Q: A tryptophan, with a phenylalanine one helical turn away, marks the binding site on this DUF5063 domain-containing protein from Cystobacterineae. The target sequence is: MTRKDILEAVKRFVGVLDEQSHIEDREGALRAALDRLALAYHFAAVPFDQTKHPDAPRADYWSLRECIAPLFPALGLYNEALHIVDKVGESELSIGDAIDDLTDIAMDLHSVLFRWENTSEEDALWHFRFGFETHWGLHLRSLQLYLHQRAF

The starting minibinder, our first reference, is: MSEEEREENREELFELFIEFLEEVVDEDPEFKKFFKKYGDPQLPRIFRIIQKKFDKSDGDPEEQEEFIKFGVRHFLDDWKRQFERRKEYKEEQ

How does it sit?

A: Its second and third helices lie across the target's Trp126 and Phe130 and reach the strand carrying Ile95. Every structure and every effect on binding here comes from computation, with no experiment behind it.

Q: What happens with the binder changes Tyr38→Asn and Phe67→Ser?

A: Tyr38 touches target Leu82 and hydrogen-bonds to Glu92, while Phe67 rests on target Trp126 and Phe130. The pair is predicted to be tolerated. Asn38 keeps only Leu82 and Ser67 only Phe130, so the contacts do not explain why shrinking both costs so little.

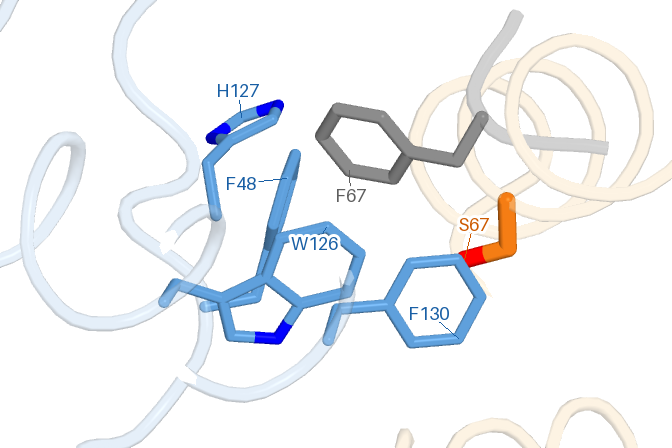
Phe67→Ser near target Trp126 and Phe130, with the old side chain gray, the new one orange and target residues blue. Only one of the repeated predictions is pictured each time, with dashes for its possible hydrogen bonds; the discussion ignores those that don't recur across predictions.

Q: And Glu63→Arg with Asp78→Glu?

A: Glu63 lies against target Phe48, and Asp78 hydrogen-bonds to target His135 and His139. This variant is predicted to weaken binding. Those contacts survive, but the longer Glu78 approaches target Asp100 as well as Asp104, which may add repulsion. Binder Phe67 also loses target Phe130.

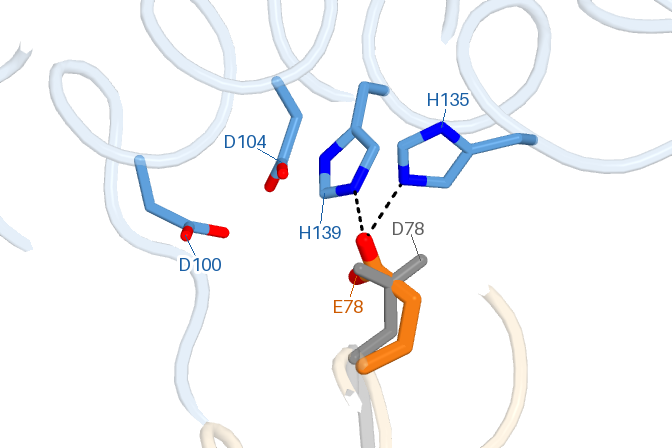
Asp78→Glu among target Asp100, Asp104, His135 and His139.

Q: What about Phe70→Val and Tyr89→Phe?

A: Phe70 meets target Phe130, and Tyr89 covers target Ile95. Binding is predicted to stay about level. Both replacements are nonpolar and keep those partners, although some polar contacts elsewhere disappear.

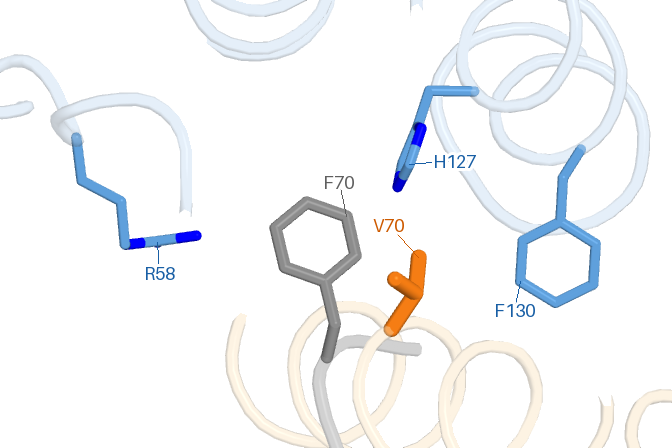
Phe70→Val near target Arg58, His127 and Phe130.

Q: Suppose Phe70→Gln comes alone?

A: It replaces the ring lying on target Phe130 and is predicted to be neutral. Gln70 finds no lasting partner, suggesting that this ring contributes little.

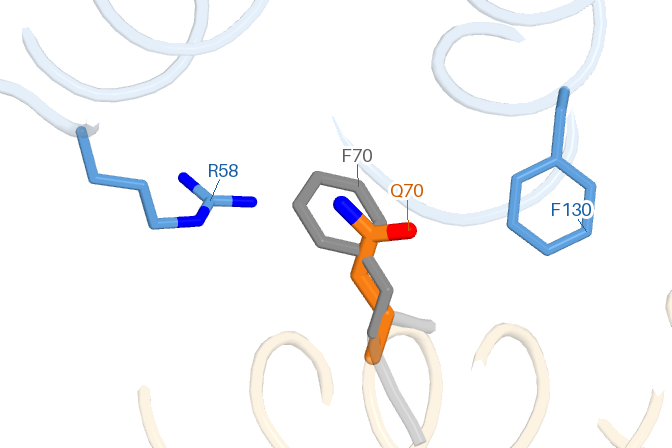
Phe70→Gln near target Arg58 and Phe130.

Q: How do Gln42→Asp and Phe70→Asp fare?

A: Gln42 hydrogen-bonds to target His83, and Phe70 again starts on target Phe130. The score shows little difference. Asp42 loses its partner, while Asp70 forms a salt bridge with target Arg58. These effects may cancel, or both may be minor.

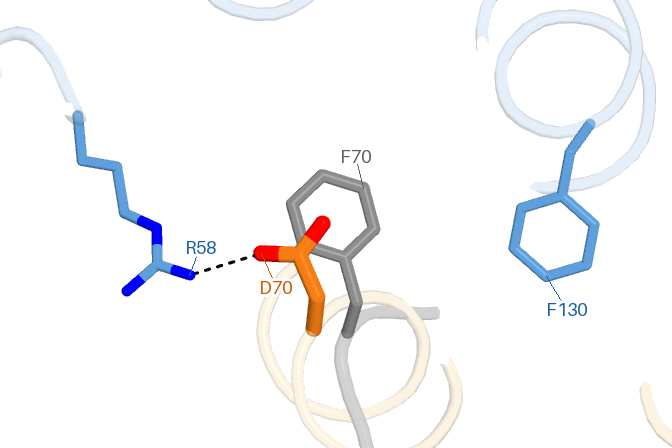
Phe70→Asp beside target Arg58 and Phe130.

Q: What does Glu63→Gln do?

A: It removes the charge from a side chain touching target Phe48 and is predicted to be tolerated. The similarly shaped Gln63 keeps that contact, and a new salt bridge from binder Glu62 to target Lys52 brings no evident benefit.

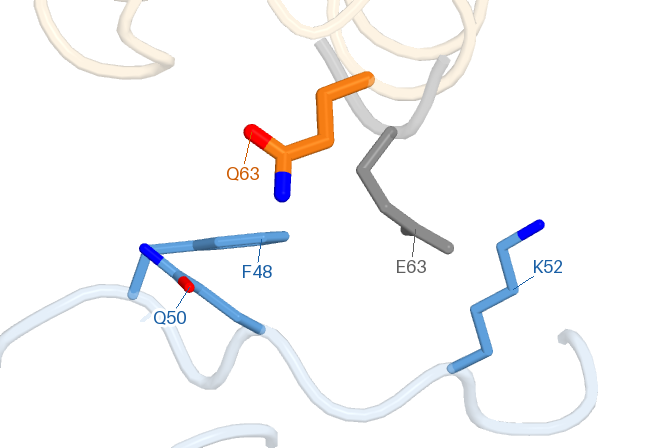
Glu63→Gln near target Phe48, Gln50 and Lys52.

Q: And Tyr38→Phe with Asp58→Ser?

A: Tyr38 contacts target Leu82 and Glu92, whereas the loop residue Asp58 has no regular partner. Predicted binding hardly moves. Phe38 only grazes its neighbors, and Ser58 brushes target Gln50. Once more the tyrosine's hydrogen bond looks dispensable.

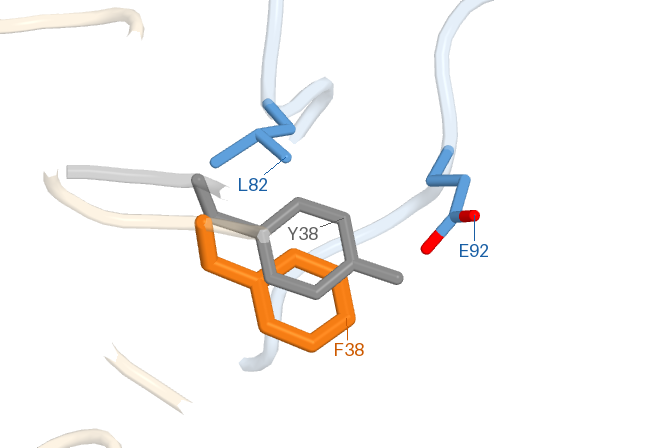
Tyr38→Phe beside target Leu82 and Glu92.

Q: What follows from Gly59→Val with Glu63→Arg?

A: Gly59, in the loop between the contacting helices, has no stable target contact, and Glu63 leans on target Phe48. The result is a large predicted gain, making this the reference. Val59 now packs against Phe48, while Arg63 keeps that ring and hydrogen-bonds to the backbone of target Thr51. Covering the ring and gripping its loop plausibly both help, though neither change is tested alone.

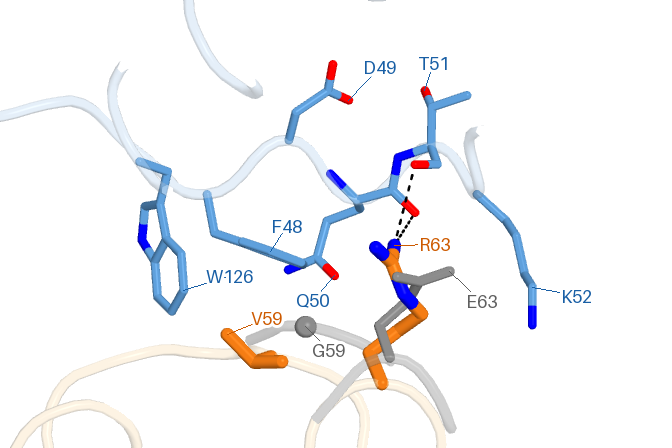
Gly59→Val and Glu63→Arg near target Phe48, Thr51 and Trp126.

Q: How about Arg45→Asp and Glu66→Asn?

A: Arg45 just brushes target Leu138, as Glu66 does target Lys52. Together the changes are predicted to impair binding. Asp45 sits near target Asp86, Asn66 makes no lasting contact, and binder Ile50 loses target Phe130. Poorer charge matching at either position could be responsible.

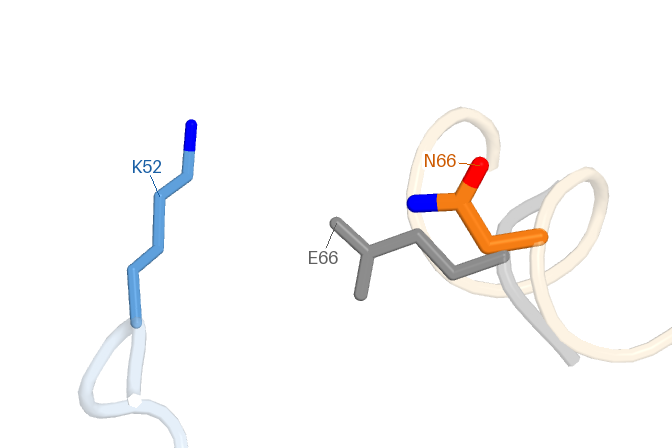
Glu66→Asn near target Lys52.

Q: What happens with Lys53→Met?

A: Lys53 lies on target Trp126 and Phe130 and pairs with Glu133, but sits close to the positive Arg129. The change is predicted to strengthen binding and is carried forward. Met53 packs against all of them, and binder Ser57 gains a hydrogen bond to Trp126. An uncharged chain probably suits the aromatic surface while easing repulsion.

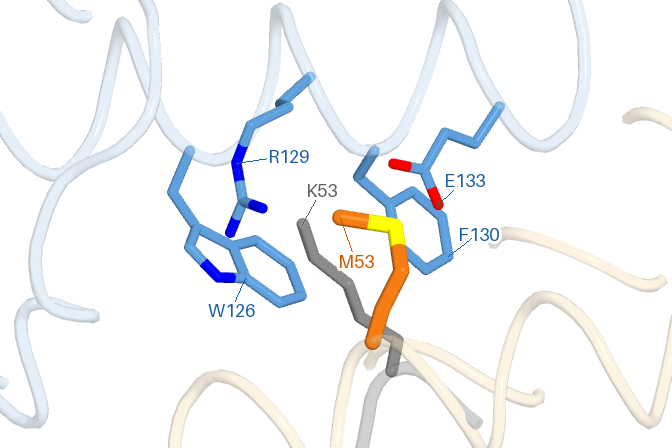
Lys53→Met among target Trp126, Arg129, Phe130 and Glu133.

Q: And Ser57→Thr with His74→Asn?

A: Ser57 touches and hydrogen-bonds to target Trp126, and His74 rests on target His135. This variant is superior by the score and becomes the reference. Thr57 keeps the serine's contacts, adds target Pro47 and forms a backbone-to-backbone hydrogen bond with Phe48. Asn74 stays on His135, and binder Lys56 pairs with target Glu133. Threonine's extra methyl may improve the fit, but its share cannot be separated from that of Asn74.

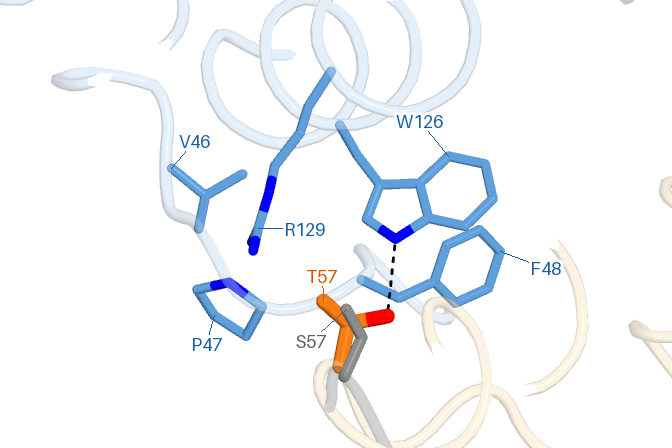
Ser57→Thr near target Pro47, Phe48 and Trp126.

Q: What about Gly39→Met?

A: Gly39, in the second helix, has no persistent target contact. The change is predicted to be damaging. Met39 finds no partner either, and binder Ile46 loses target Thr134. The added bulk may shift the helix, though the contacts leave the cause uncertain.

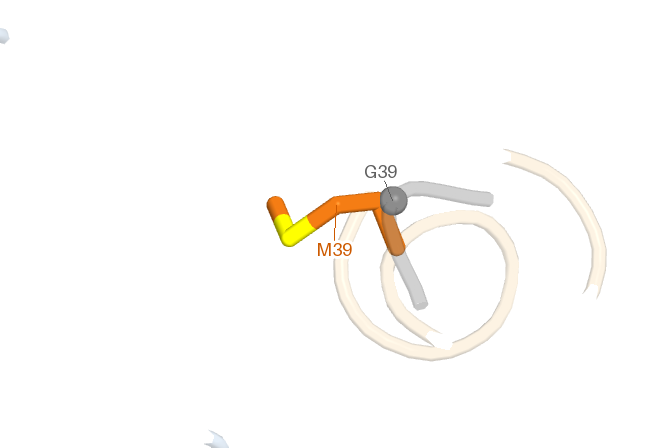
Gly39→Met, with no target residue close enough to be drawn.

Q: How do Arg73→Lys and Trp79→Phe compare?

A: Arg73 lies against target Arg58 despite their like charges, and Trp79 touches target Leu82. The variant is inferior by the score. Neither replacement holds a target contact, and binder Asp77 loses its salt bridge to Arg58. The smaller side chains may lack the reach, and new contacts elsewhere apparently fail to compensate.

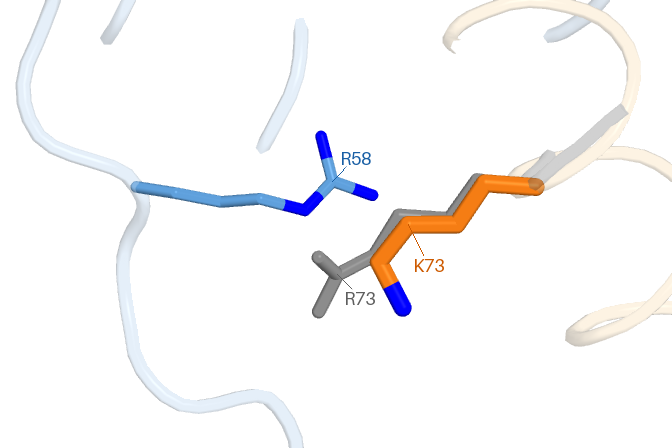
Arg73→Lys near target Arg58.

Q: What of Arg63→Glu with Tyr89→Trp?

A: Arg63 now touches target Phe48 and Lys52 and hydrogen-bonds to the Gln50 backbone, while Tyr89 sits on target Ile95. Here there is a predicted loss. Glu63 retains only Phe48, and binder Thr57 and Asp60 lose their backbone hydrogen bonds to that target loop. Trp89 keeps Ile95 and adds target Leu77, so the loosened loop seems the likelier cause.

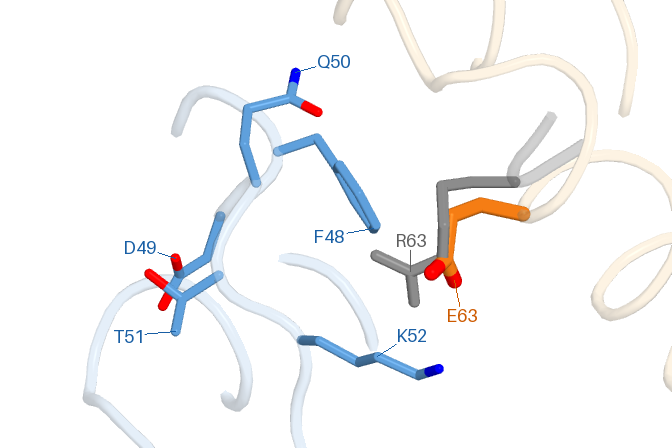
Arg63→Glu beside the target loop from Phe48 to Lys52.

Q: And Ile50→Asn?

A: Ile50 packs against target Phe130. Replacing it is predicted to weaken binding. Asn50 still reaches the ring, but a polar amide probably suits it less well. Binder Ile46 also loses target Thr134, and Thr57 its backbone bond to target Phe48.

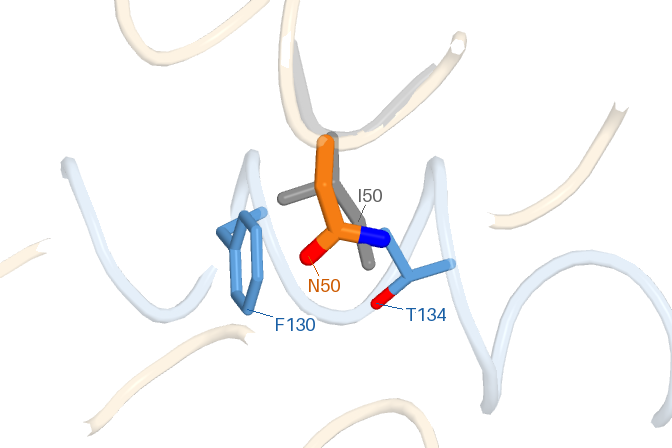
Ile50→Asn near target Phe130 and Thr134.

Q: What does Tyr89→Phe do by itself?

A: It takes the hydroxyl off the ring touching target Ile95 and is predicted to be neutral. Phe89 preserves that contact, so the ring seems sufficient.

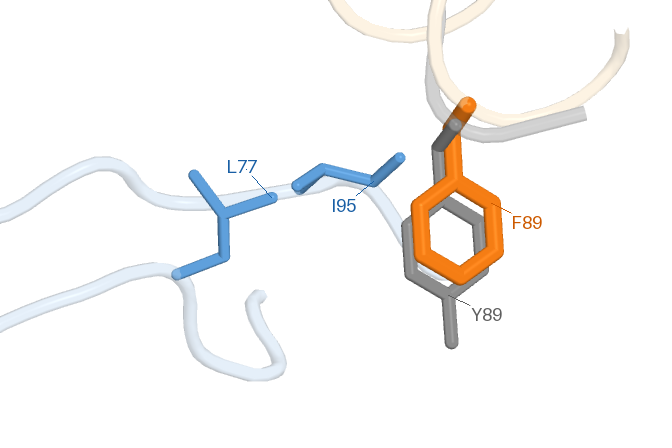
Tyr89→Phe near target Leu77 and Ile95.

Q: How does the binder change Gln82→Leu turn out?

A: Gln82 lies along target Ser94 and Ile95, hydrogen-bonding to the latter's backbone. The variant is about equal by the score. Leucine cannot make that bond and only skims the strand, but a new salt bridge from binder Arg85 to target Asp97 may compensate.

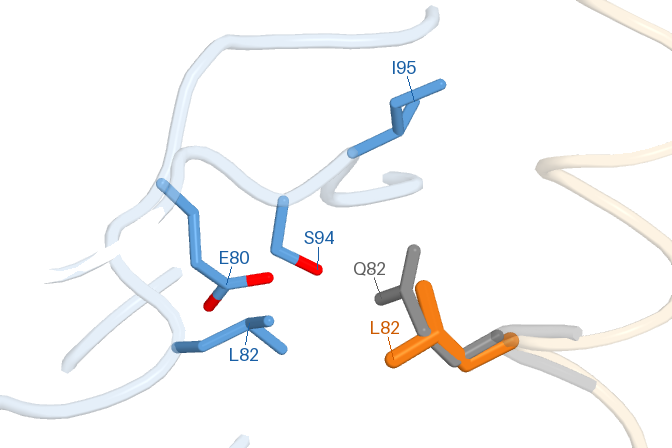
Gln82→Leu near target Leu82, Ser94 and Ile95.

Q: And Met53→Lys with Lys56→Glu?

A: Met53 covers target Trp126, Arg129 and Phe130, while Lys56 pairs with target Glu133 close to Arg129. The combination is predicted to be tolerated. Lys53 takes over the salt bridge and still packs on the rings, while Glu56 has no steady partner. Removing the positive charge at 56 may offset restoring it at 53, so methionine's advantage seems to depend on its neighbors.

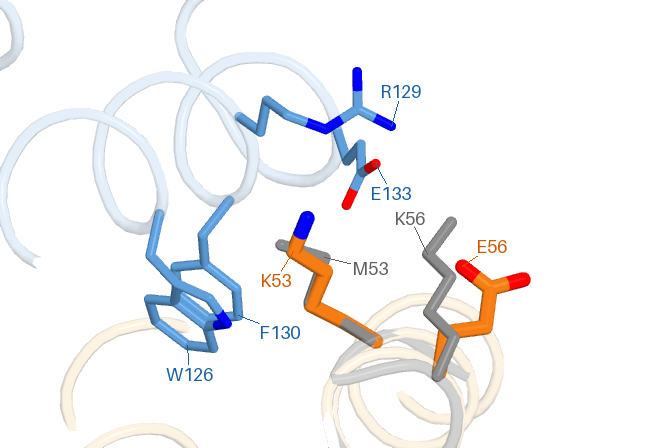
Met53→Lys and Lys56→Glu near target Trp126, Arg129, Phe130 and Glu133.

Q: Which design is best overall?

A: The one carrying Lys53→Met, Ser57→Thr, Gly59→Val, Glu63→Arg and His74→Asn. It is predicted to bind far more strongly than the start, with a confidently modelled interface. Its sequence is: MSEEEREENREELFELFIEFLEEVVDEDPEFKKFFKKYGDPQLPRIFRIIQKMFDKTDVDPERQEEFIKFGVRNFLDDWKRQFERRKEYKEEQ

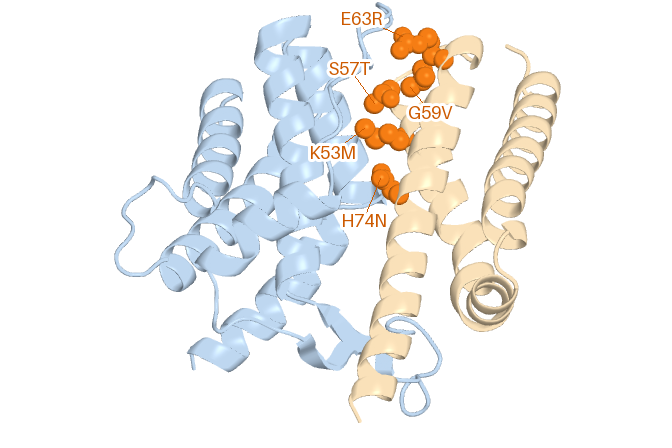
The final complex, with the target pale blue, the binder pale orange and side chains that differ from the start as orange spheres.

Q: What does this target want from a binder?

A: The predictions favor nonpolar cover for target Phe48, Trp126 and Phe130, together with hydrogen bonds to the backbone of the Phe48 loop. On the binder, that means hydrophobic Ile50 and Val59, a chain with a long nonpolar stretch at 53, small hydroxyl-bearing Thr57 and far-reaching Arg63. The support for 57, 59 and 63 comes from paired changes.

Further along, binder Asp78 engages the target's His135 and His139, Arg81 and Arg85 meet its acidic residues, and a ring at 89 covers its Ile95. Binder positions 38, 70 and 82 appear permissive in the backgrounds tested.

The predictions disfavor methionine at 39 and a polar amide at 50. Less certainly, since each came with another change, they argue against a longer acid at 78, acids at 45 or 63, losing the acid at 66, and shrinking Arg73 or Trp79.